The target is flavin reductase from Rhodobacterales.

Target sequence: MKQARMDTMNSEPVGDLRGSFLEAMSRAANSVYIVTTDGVAGRGGVTVTAFSSVSADVSEPRLLICMHHESSTAQLIRANGVFCVNILSAAHEELSERFAGRRGKGEDRFAEGNWTRASSGLLRLEDALASYDCRLSEQSLVGTHHVLFGAVQDVVLGPDATPLLHTRRGYGQVAEG

Starting minibinder sequence: MTPEEFVERFKQMSPEEQAAVIDALLERIFERDPELRDVLEKGRKRYKKEGKDDEFALHLLKLLAQ

This is the structural model for those sequences.
């Protein structure tokens, strides 16, 4: 950025394509996920919002997640070849902050939260809205991020609770009505 | 070669030969993906201490087959 540093409020205009892109993305509402992995390279986990279903037909549904290539969890997933995607409820805001690295720095992230072992051996959040056990099936480096495709091996449905949302750089939830 | 055939052959090797196979597999992986060096070297040490070099080697073979 070539502009002089300013103490800006959200009302300040953004002056380039990257800034406009990020502002536009911040206005969307996103579900929040914790992705976990374990295996020969060790366990890890991180909060993400970059998730999408890809395909639900045939024997192995597909999904994707996106992670910065320097993410330690991304490196672990790529070395382990497996990951679990956990959909967060509104009750998981604190856990989301922990796995984003904004709370509990230096501590074992898994010391908080109700973790159980899936049949795959991966840690699954017991009270997630749902969890997807995945084999890493494809990956592509696009710019600074890996797109990691998962072949879904198992799905566990959890309690029917209000989803945790992230919008306008903050947490939210669906309002009644 | 099947995973079972690989493990059988691997177990018959000397410890020196086993280390050389793991070195070769790791170099092939790091050539393709250098970002995995630190996490896989850490995994190698852990699996060696647990006497699971054969399981580690098989995992590396599966990674290369992707």
């Amino acid at each position: 950025m070539k502009q002089a540093r300013m103490d800006t409020m959200n009302s300040e205009p953004v002056g380039d394509l990257r800034g406009s892109f990020l502002e536009a993305m911040s206005r969307a509402a996103n579900s929040v996920y914790i992705v976990t992995t374990d295996g020969v390279a060790g366990r890890g986990g991180v909060t993400v919002t970059a998730f999408s279903s890809v395909s639900a037909d045939v024997s192995e549904p597909r999904l994707l997640i996106c992670m910065h290539h320097e993410s330690s969890t991304a490196q672990l997933i790529r070395a382990n070849g497996v990951f679990c995607v956990n959909i967060l409820s509104a009750a998981h805001e604190e856990l989301s902050e922990r796995f984003a690295g904004r709370r509990g720095k230096g501590e074992d992230r898994f010391a908080e939260g109700n973790w159980t072992r899936a049949s795959s051996g991966l840690l699954r959040l017991e009270d997630a809205l749902a969890s997807y056990d995945c084999r890493l099936s494809e990956q592509s480096l696009v710019g600074t991020h890996h797109v990691l495709f998962g072949a879904v091996q198992d799905v566990v449905l959890g309690p029917d609770a209000t989803p945790l949302l992230h919008t306008r750089r903050g947490y939210g939830q669906v309002a009644e009505g | 070669m099947t995973p079972e055939e690989f493990v059988e052959r691997f177990k018959q090797m000397s410890p020196e030969e086993q280390a050389a196979v793991i070195d070769a597999l790791l170099e092939r992986i790091f050539e393709r993906d250098p970002e995995l060096r630190d996490v896989l070297e850490k995994g190698r040490k852990r699996y060696k201490k647990e006497g699971k070099d054969d399981e580690f080697a098989l995992h590396l073979l599966k990674l290369l087959a992707q």

All structures and outcomes below are computational predictions, and none has been checked by experiment.

## Design 1: H59->N

The swap H59->N, in the binder's helix 4, lowers predicted affinity relative to the starting design. The histidine rests against the target's V40 and N80 and hydrogen-bonds to the backbone of its A79. Asparagine keeps only the V40 contact, and the binder's L63 also loses touch with target A79. Asparagine can form hydrogen bonds, but it is probably too short to make this one. The starting sequence remains the working design, meaning the best so far and the basis for the next swap.

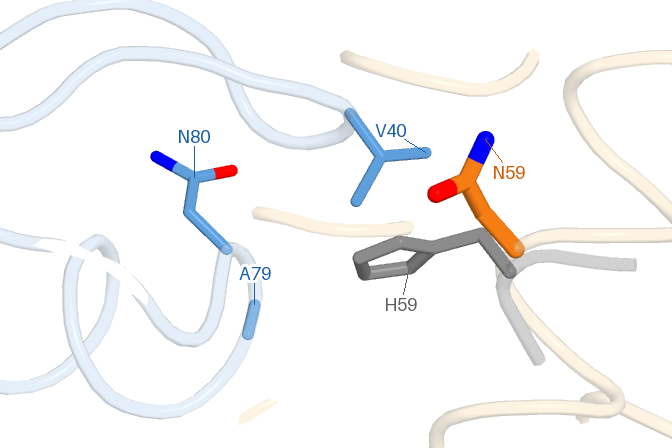
H59->N, with the old side chain in gray, the new one in orange, and target residues V40, A79 and N80 in blue. These views use one predicted model apiece and draw its polar contacts as dashes; the text counts only contacts that most of the models share.

## Design 2: G43->M

With G43->M in helix 3, the binder scores far below the working design. The glycine only grazes the target's V40, and with methionine the complex can no longer be modelled with confidence, so there are no new contacts to interpret. A plausible reading is that the helix passes too close to the target here to fit a long side chain. Glycine stays.

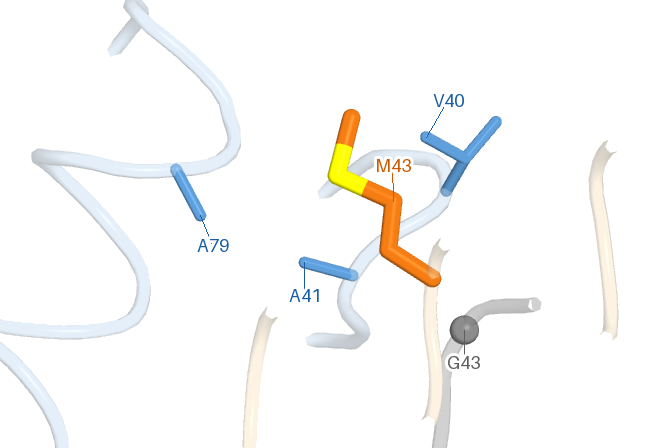
G43->M, shown with target residues V40, A41 and A79.

## Design 3: R46->W

R46->W, further along helix 3, is predicted to be deleterious. Arginine hydrogen-bonds to the backbone of G39 and V40 in a target loop, whereas tryptophan finds no lasting contact. Exposed backbone carbonyls suit a flexible side chain tipped with hydrogen-bond donors, and a rigid indole probably cannot reach them in the same way. The working design keeps R46.

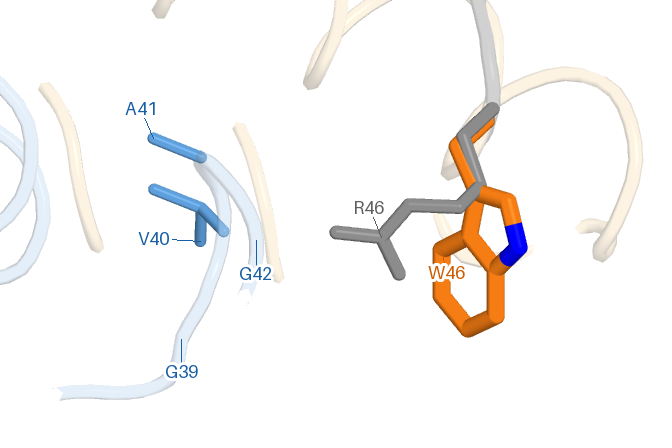
R46->W beside target residues G39, V40, A41 and G42.

## Design 4: E35->H

The helix 3 swap E35->H comes out behind in the prediction. Glutamate lies against the target's H69, hydrogen-bonds to it, and forms a salt bridge with target R78. Histidine gives up all of this and merely brushes the target's Q75 and R78. The likely problem is that its ring removes the polar contacts without supplying close packing in exchange. The swap is dropped.

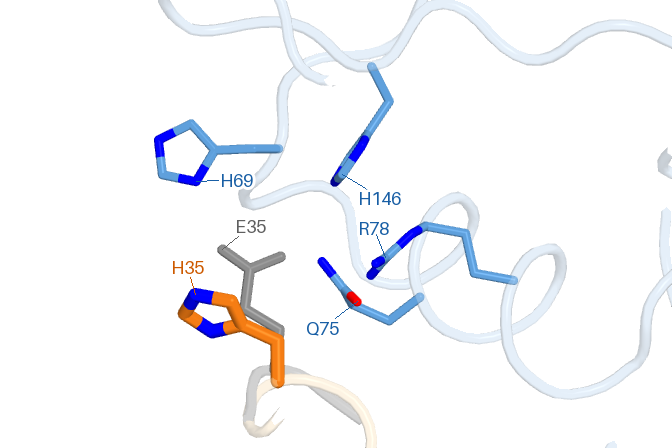
E35->H among target residues H69, Q75, R78 and H146.

## Design 5: L63->S

L63->S, in helix 4, is predicted to be neutral. Leucine touches the target's A79, while the small, polar serine has no consistent partner on the target. Since removing the contact changes so little, it appears to be peripheral. The working design retains leucine.

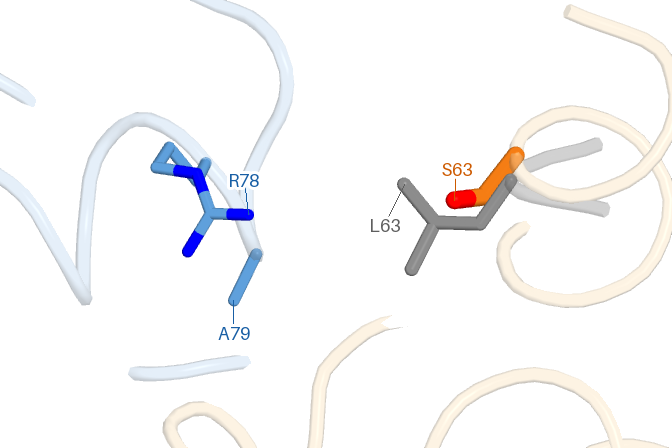
L63->S near target residues R78 and A79.

## Design 6: L60->M

Predicted affinity is higher with L60->M, also in helix 4. Leucine makes no persistent contact with the target, and methionine just reaches target V40. Meanwhile, the binder's L63 loses its contact with target A79. The longer, unbranched side chain may fit better at the edge of the interface or within the binder, but so light a touch does not fully explain the gain. M60 joins the working design.

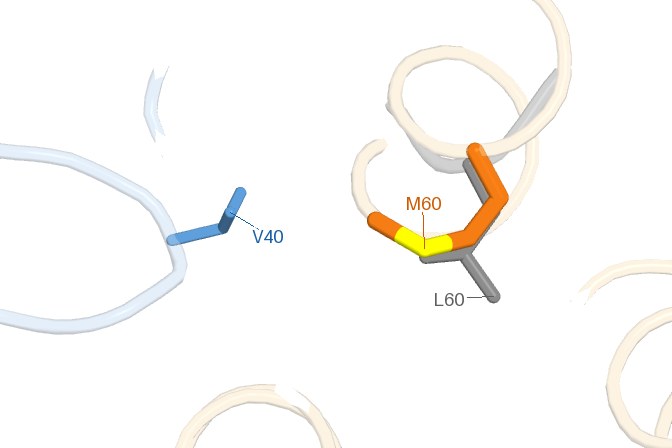
L60->M, shown with target residue V40.

## Design 7: L40->I

L40->I, in the binder's helix 3, scores level with the working design. Either isomer sits against the target's A79. Elsewhere, binder M60 settles more firmly against target V40, while binder E35 loses its salt bridge to target R78. These shifts may offset each other, or each may matter little. The swap is not carried forward.

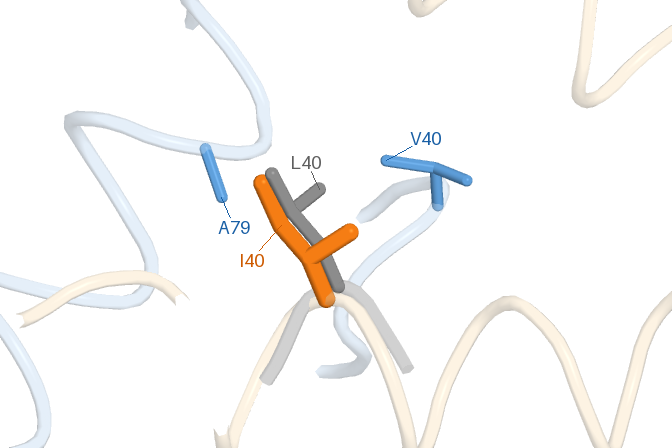
The binder's L40->I beside target residues V40 and A79.

## Design 8: F56->Y

F56->Y, in helix 4, leaves predicted affinity about where it was. Phenylalanine leans on the target's V40, and tyrosine, which adds a hydroxyl to the ring, holds no stable contact with the target. This suggests that the ring's contact with V40 contributes little. Phenylalanine remains in place.

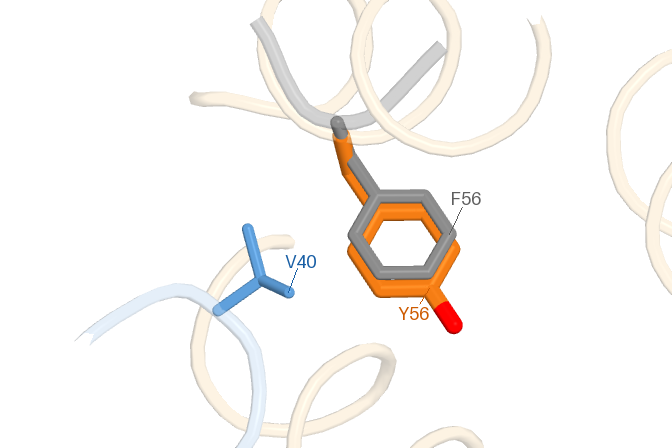
F56->Y, shown with target residue V40.

## Design 9: E35->M

The swap E35->M, in helix 3, comes out ahead in the prediction. Glutamate's hydrogen bond to target H69 and salt bridge to target R78 disappear, and methionine instead lies along the target's H69 and Q75. The neighbouring binder residue L36 loses its own contact with Q75.

Histidine at this position also gives up the polar contacts, yet it falls behind, so the difference probably lies in what replaces them. A flexible, nonpolar chain can follow the surface of H69 and Q75, and it avoids the cost of stripping water from a charged group. The working design now carries M35 and M60.

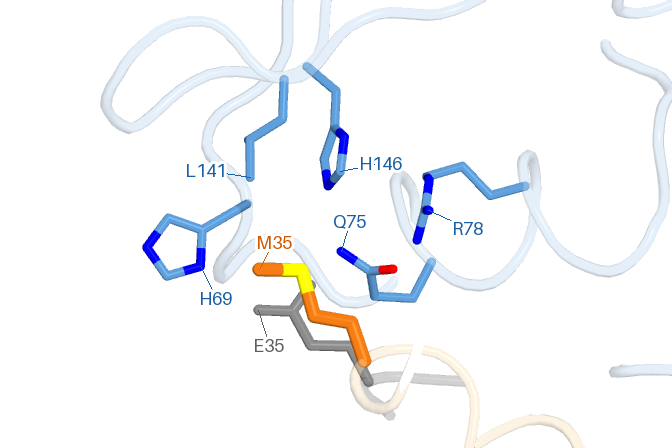
E35->M among target residues H69, Q75, R78, L141 and H146.

## Design 10: V39->T

The predicted effect of V39->T, in the binder's helix 3, is negative. Valine nestles against the target's A41, Q75 and L76, and threonine keeps Q75 and L76 but loses A41. The side chains are nearly the same shape, with a hydroxyl replacing a methyl group, so polarity is the likely cause. A hydroxyl gains little from nonpolar neighbours such as alanine and leucine. Valine is retained.

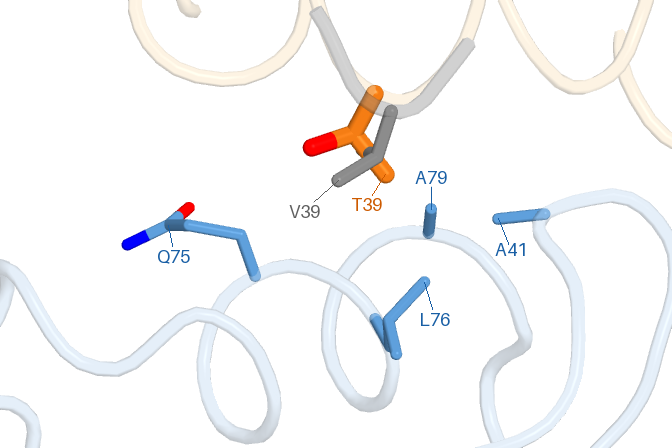
The binder's V39->T with target residues A41, Q75, L76 and A79.

## Design 11: D33->P

Predicted affinity is much lower with D33->P, in the binder loop leading into helix 3. Aspartate forms a salt bridge with the target's R78, and the proline variant has no reliable placement on the target. Proline removes the negative charge, but it also restricts the backbone and lacks an amide hydrogen. The lost salt bridge, an altered loop or both could be responsible, and this swap cannot separate them. D33 stays.

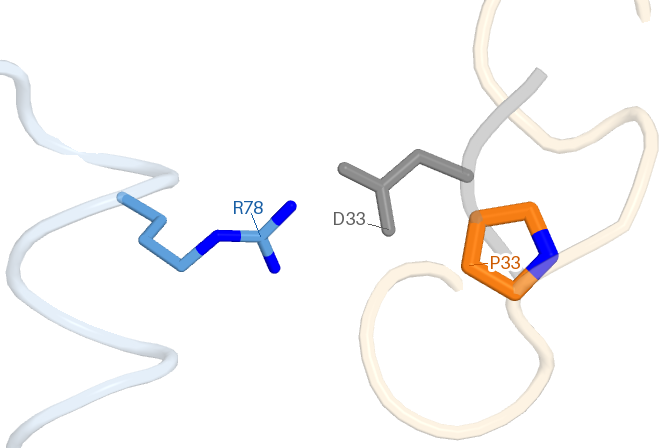
D33->P near target residue R78, with the variant laid onto the earlier design's pose.

## Design 12: Y47->M

Y47->M, in helix 3, is predicted to be beneficial. Tyrosine and methionine both press against the target's V40, so the contacts alone do not explain the result. One possibility is that a flexible chain fits around the branched valine better than a flat ring does. M47 is carried forward alongside M35 and M60.

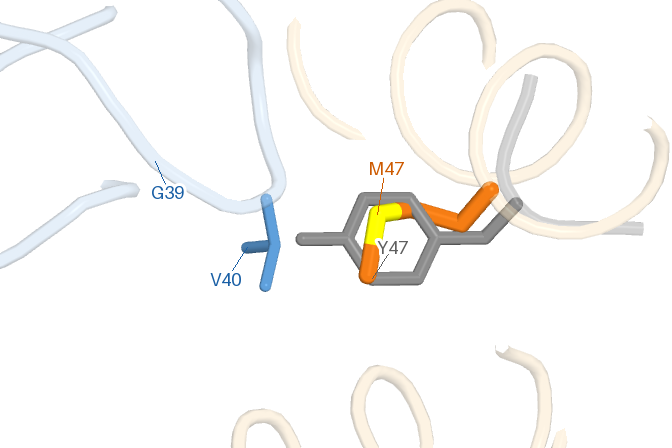
Y47->M beside target residues G39 and V40.

## Design 13: R9->A

R9->A, in helix 1, makes no appreciable difference to predicted affinity. Neither residue has a sustained contact with the target. Alanine suits a helix, and the lost charge is presumably too distant from the interface to matter. The working design is unchanged.

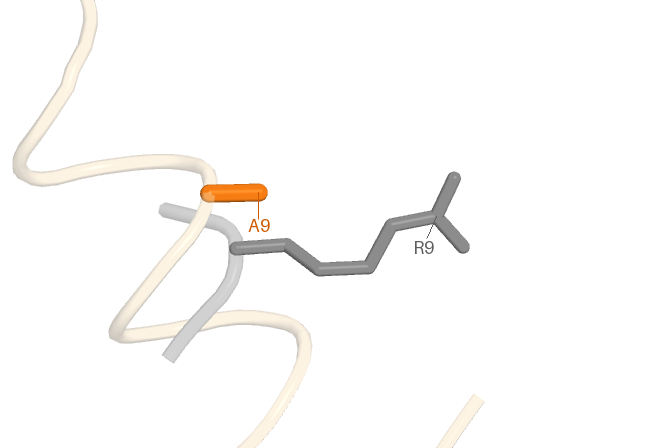
R9->A, with no target residue close enough to be drawn.

## Design 14: A24->G

With A24->G in helix 2, the design scores about the same as the working design. This position does not engage the target before or after the swap. Glycine generally makes a helix less stable than alanine does, but any such cost is not evident in this prediction. Alanine is kept.

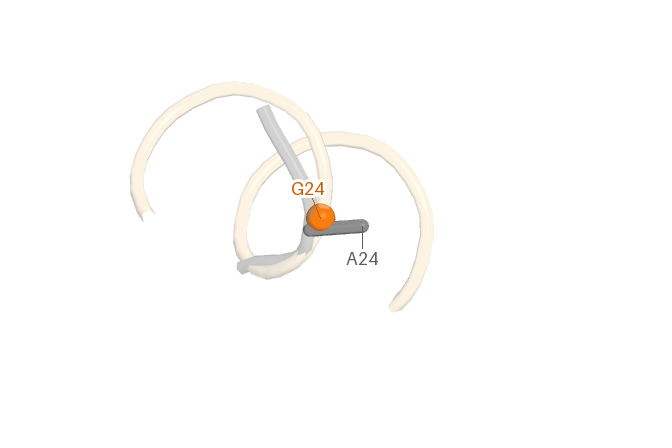
A24->G, with no target residue near enough to appear.

## Design 15: H59->F

H59->F, in helix 4, scores below the working design. Phenylalanine keeps histidine's contacts with the target's V40 and N80 and also rests against its A79, while binder L36 regains contact with target Q75. However, the new ring cannot hydrogen-bond to the A79 backbone.

Both the smaller, polar asparagine and the larger, nonpolar phenylalanine lose that bond, and both lower predicted affinity. The bond therefore seems to be worth more than the added packing. Histidine stays.

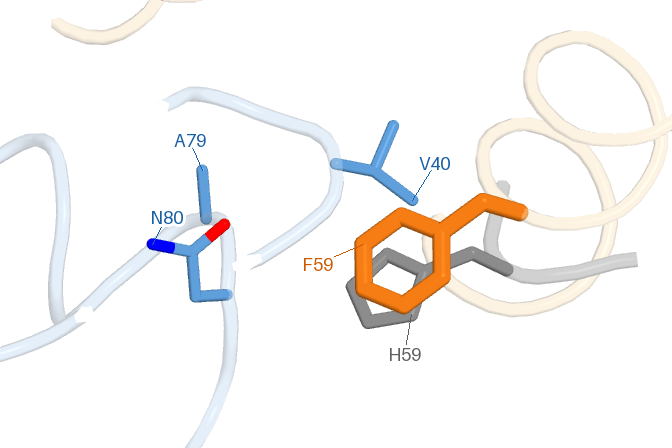
H59->F with target residues V40, A79 and N80.

## Design 16: P3->D

The predicted effect of P3->D, near the beginning of helix 1, is neutral. Neither proline nor aspartate forms a regular contact with the target. Both are common in the first turn of a helix, which may be why the exchange is tolerated. The swap is not adopted.

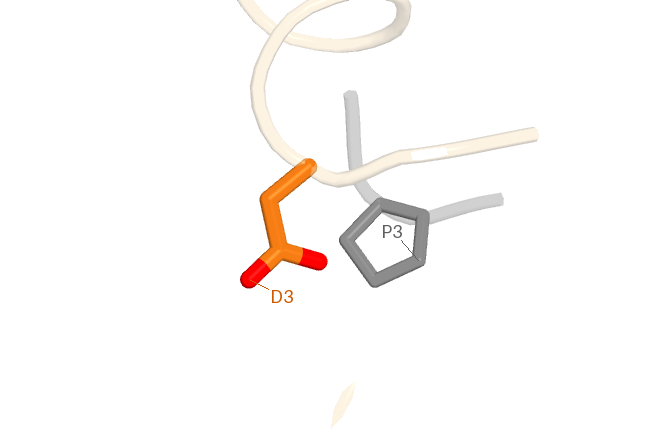
P3->D, with no target residue within drawing distance.

## The final design

The best design overall is design 12, which combines E35->M, Y47->M and L60->M. Its predicted affinity is much higher than that of the starting design, and its interface is modelled with confidence.

Final sequence: MTPEEFVERFKQMSPEEQAAVIDALLERIFERDPMLRDVLEKGRKRMKKEGKDDEFALHMLKLLAQ

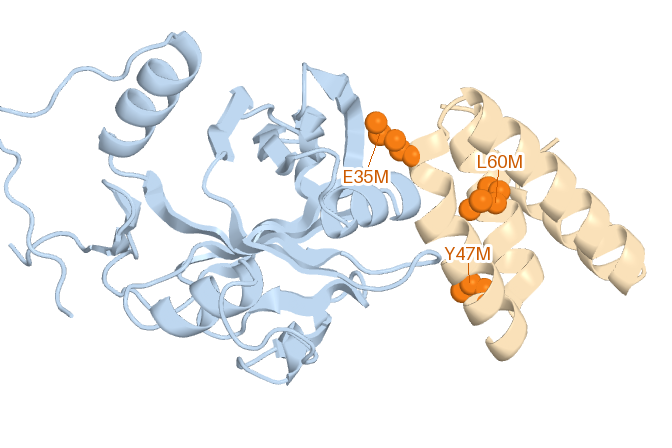
The whole final complex, with the target in pale blue, the binder in pale orange, and the side chains that differ from the start as orange spheres.

## What this target wants

Around the target's H69 and its helical stretch from Q75 to A79, the predictions favor nonpolar side chains on the binder's helix 3. In the final model, binder M35 meets target H69, binder L36 meets target R78 and A79, binder V39 meets target Q75 and L76, and binder L40 meets target A79. Methionine is preferred to glutamate or histidine at binder position 35, and valine to threonine at 39, while leucine and isoleucine do about equally well at 40.

Near the target's loop residue V40, the predictions favor methionine at binder positions 47 and 60, although M60 is not among the firm contacts of the final model and its benefit may be indirect. This preference does not extend to binder position 43, where glycine is strongly favored over methionine.

The predictions also favor keeping the binder's polar anchors: an acidic D33 for target R78, a long hydrogen-bond donor in R46 for the backbone of target G39 and V40, and a hydrogen-bonding ring in H59 for the backbone of target A79. The swaps tried at binder positions 3, 9, 24, 56 and 63 make little predicted difference. The binder changes to avoid, as far as the predictions go, are proline at 33, histidine at 35, a hydroxyl at 39, bulk at 43, and replacements at 46 or 59 that give up hydrogen bonds to the target's backbone.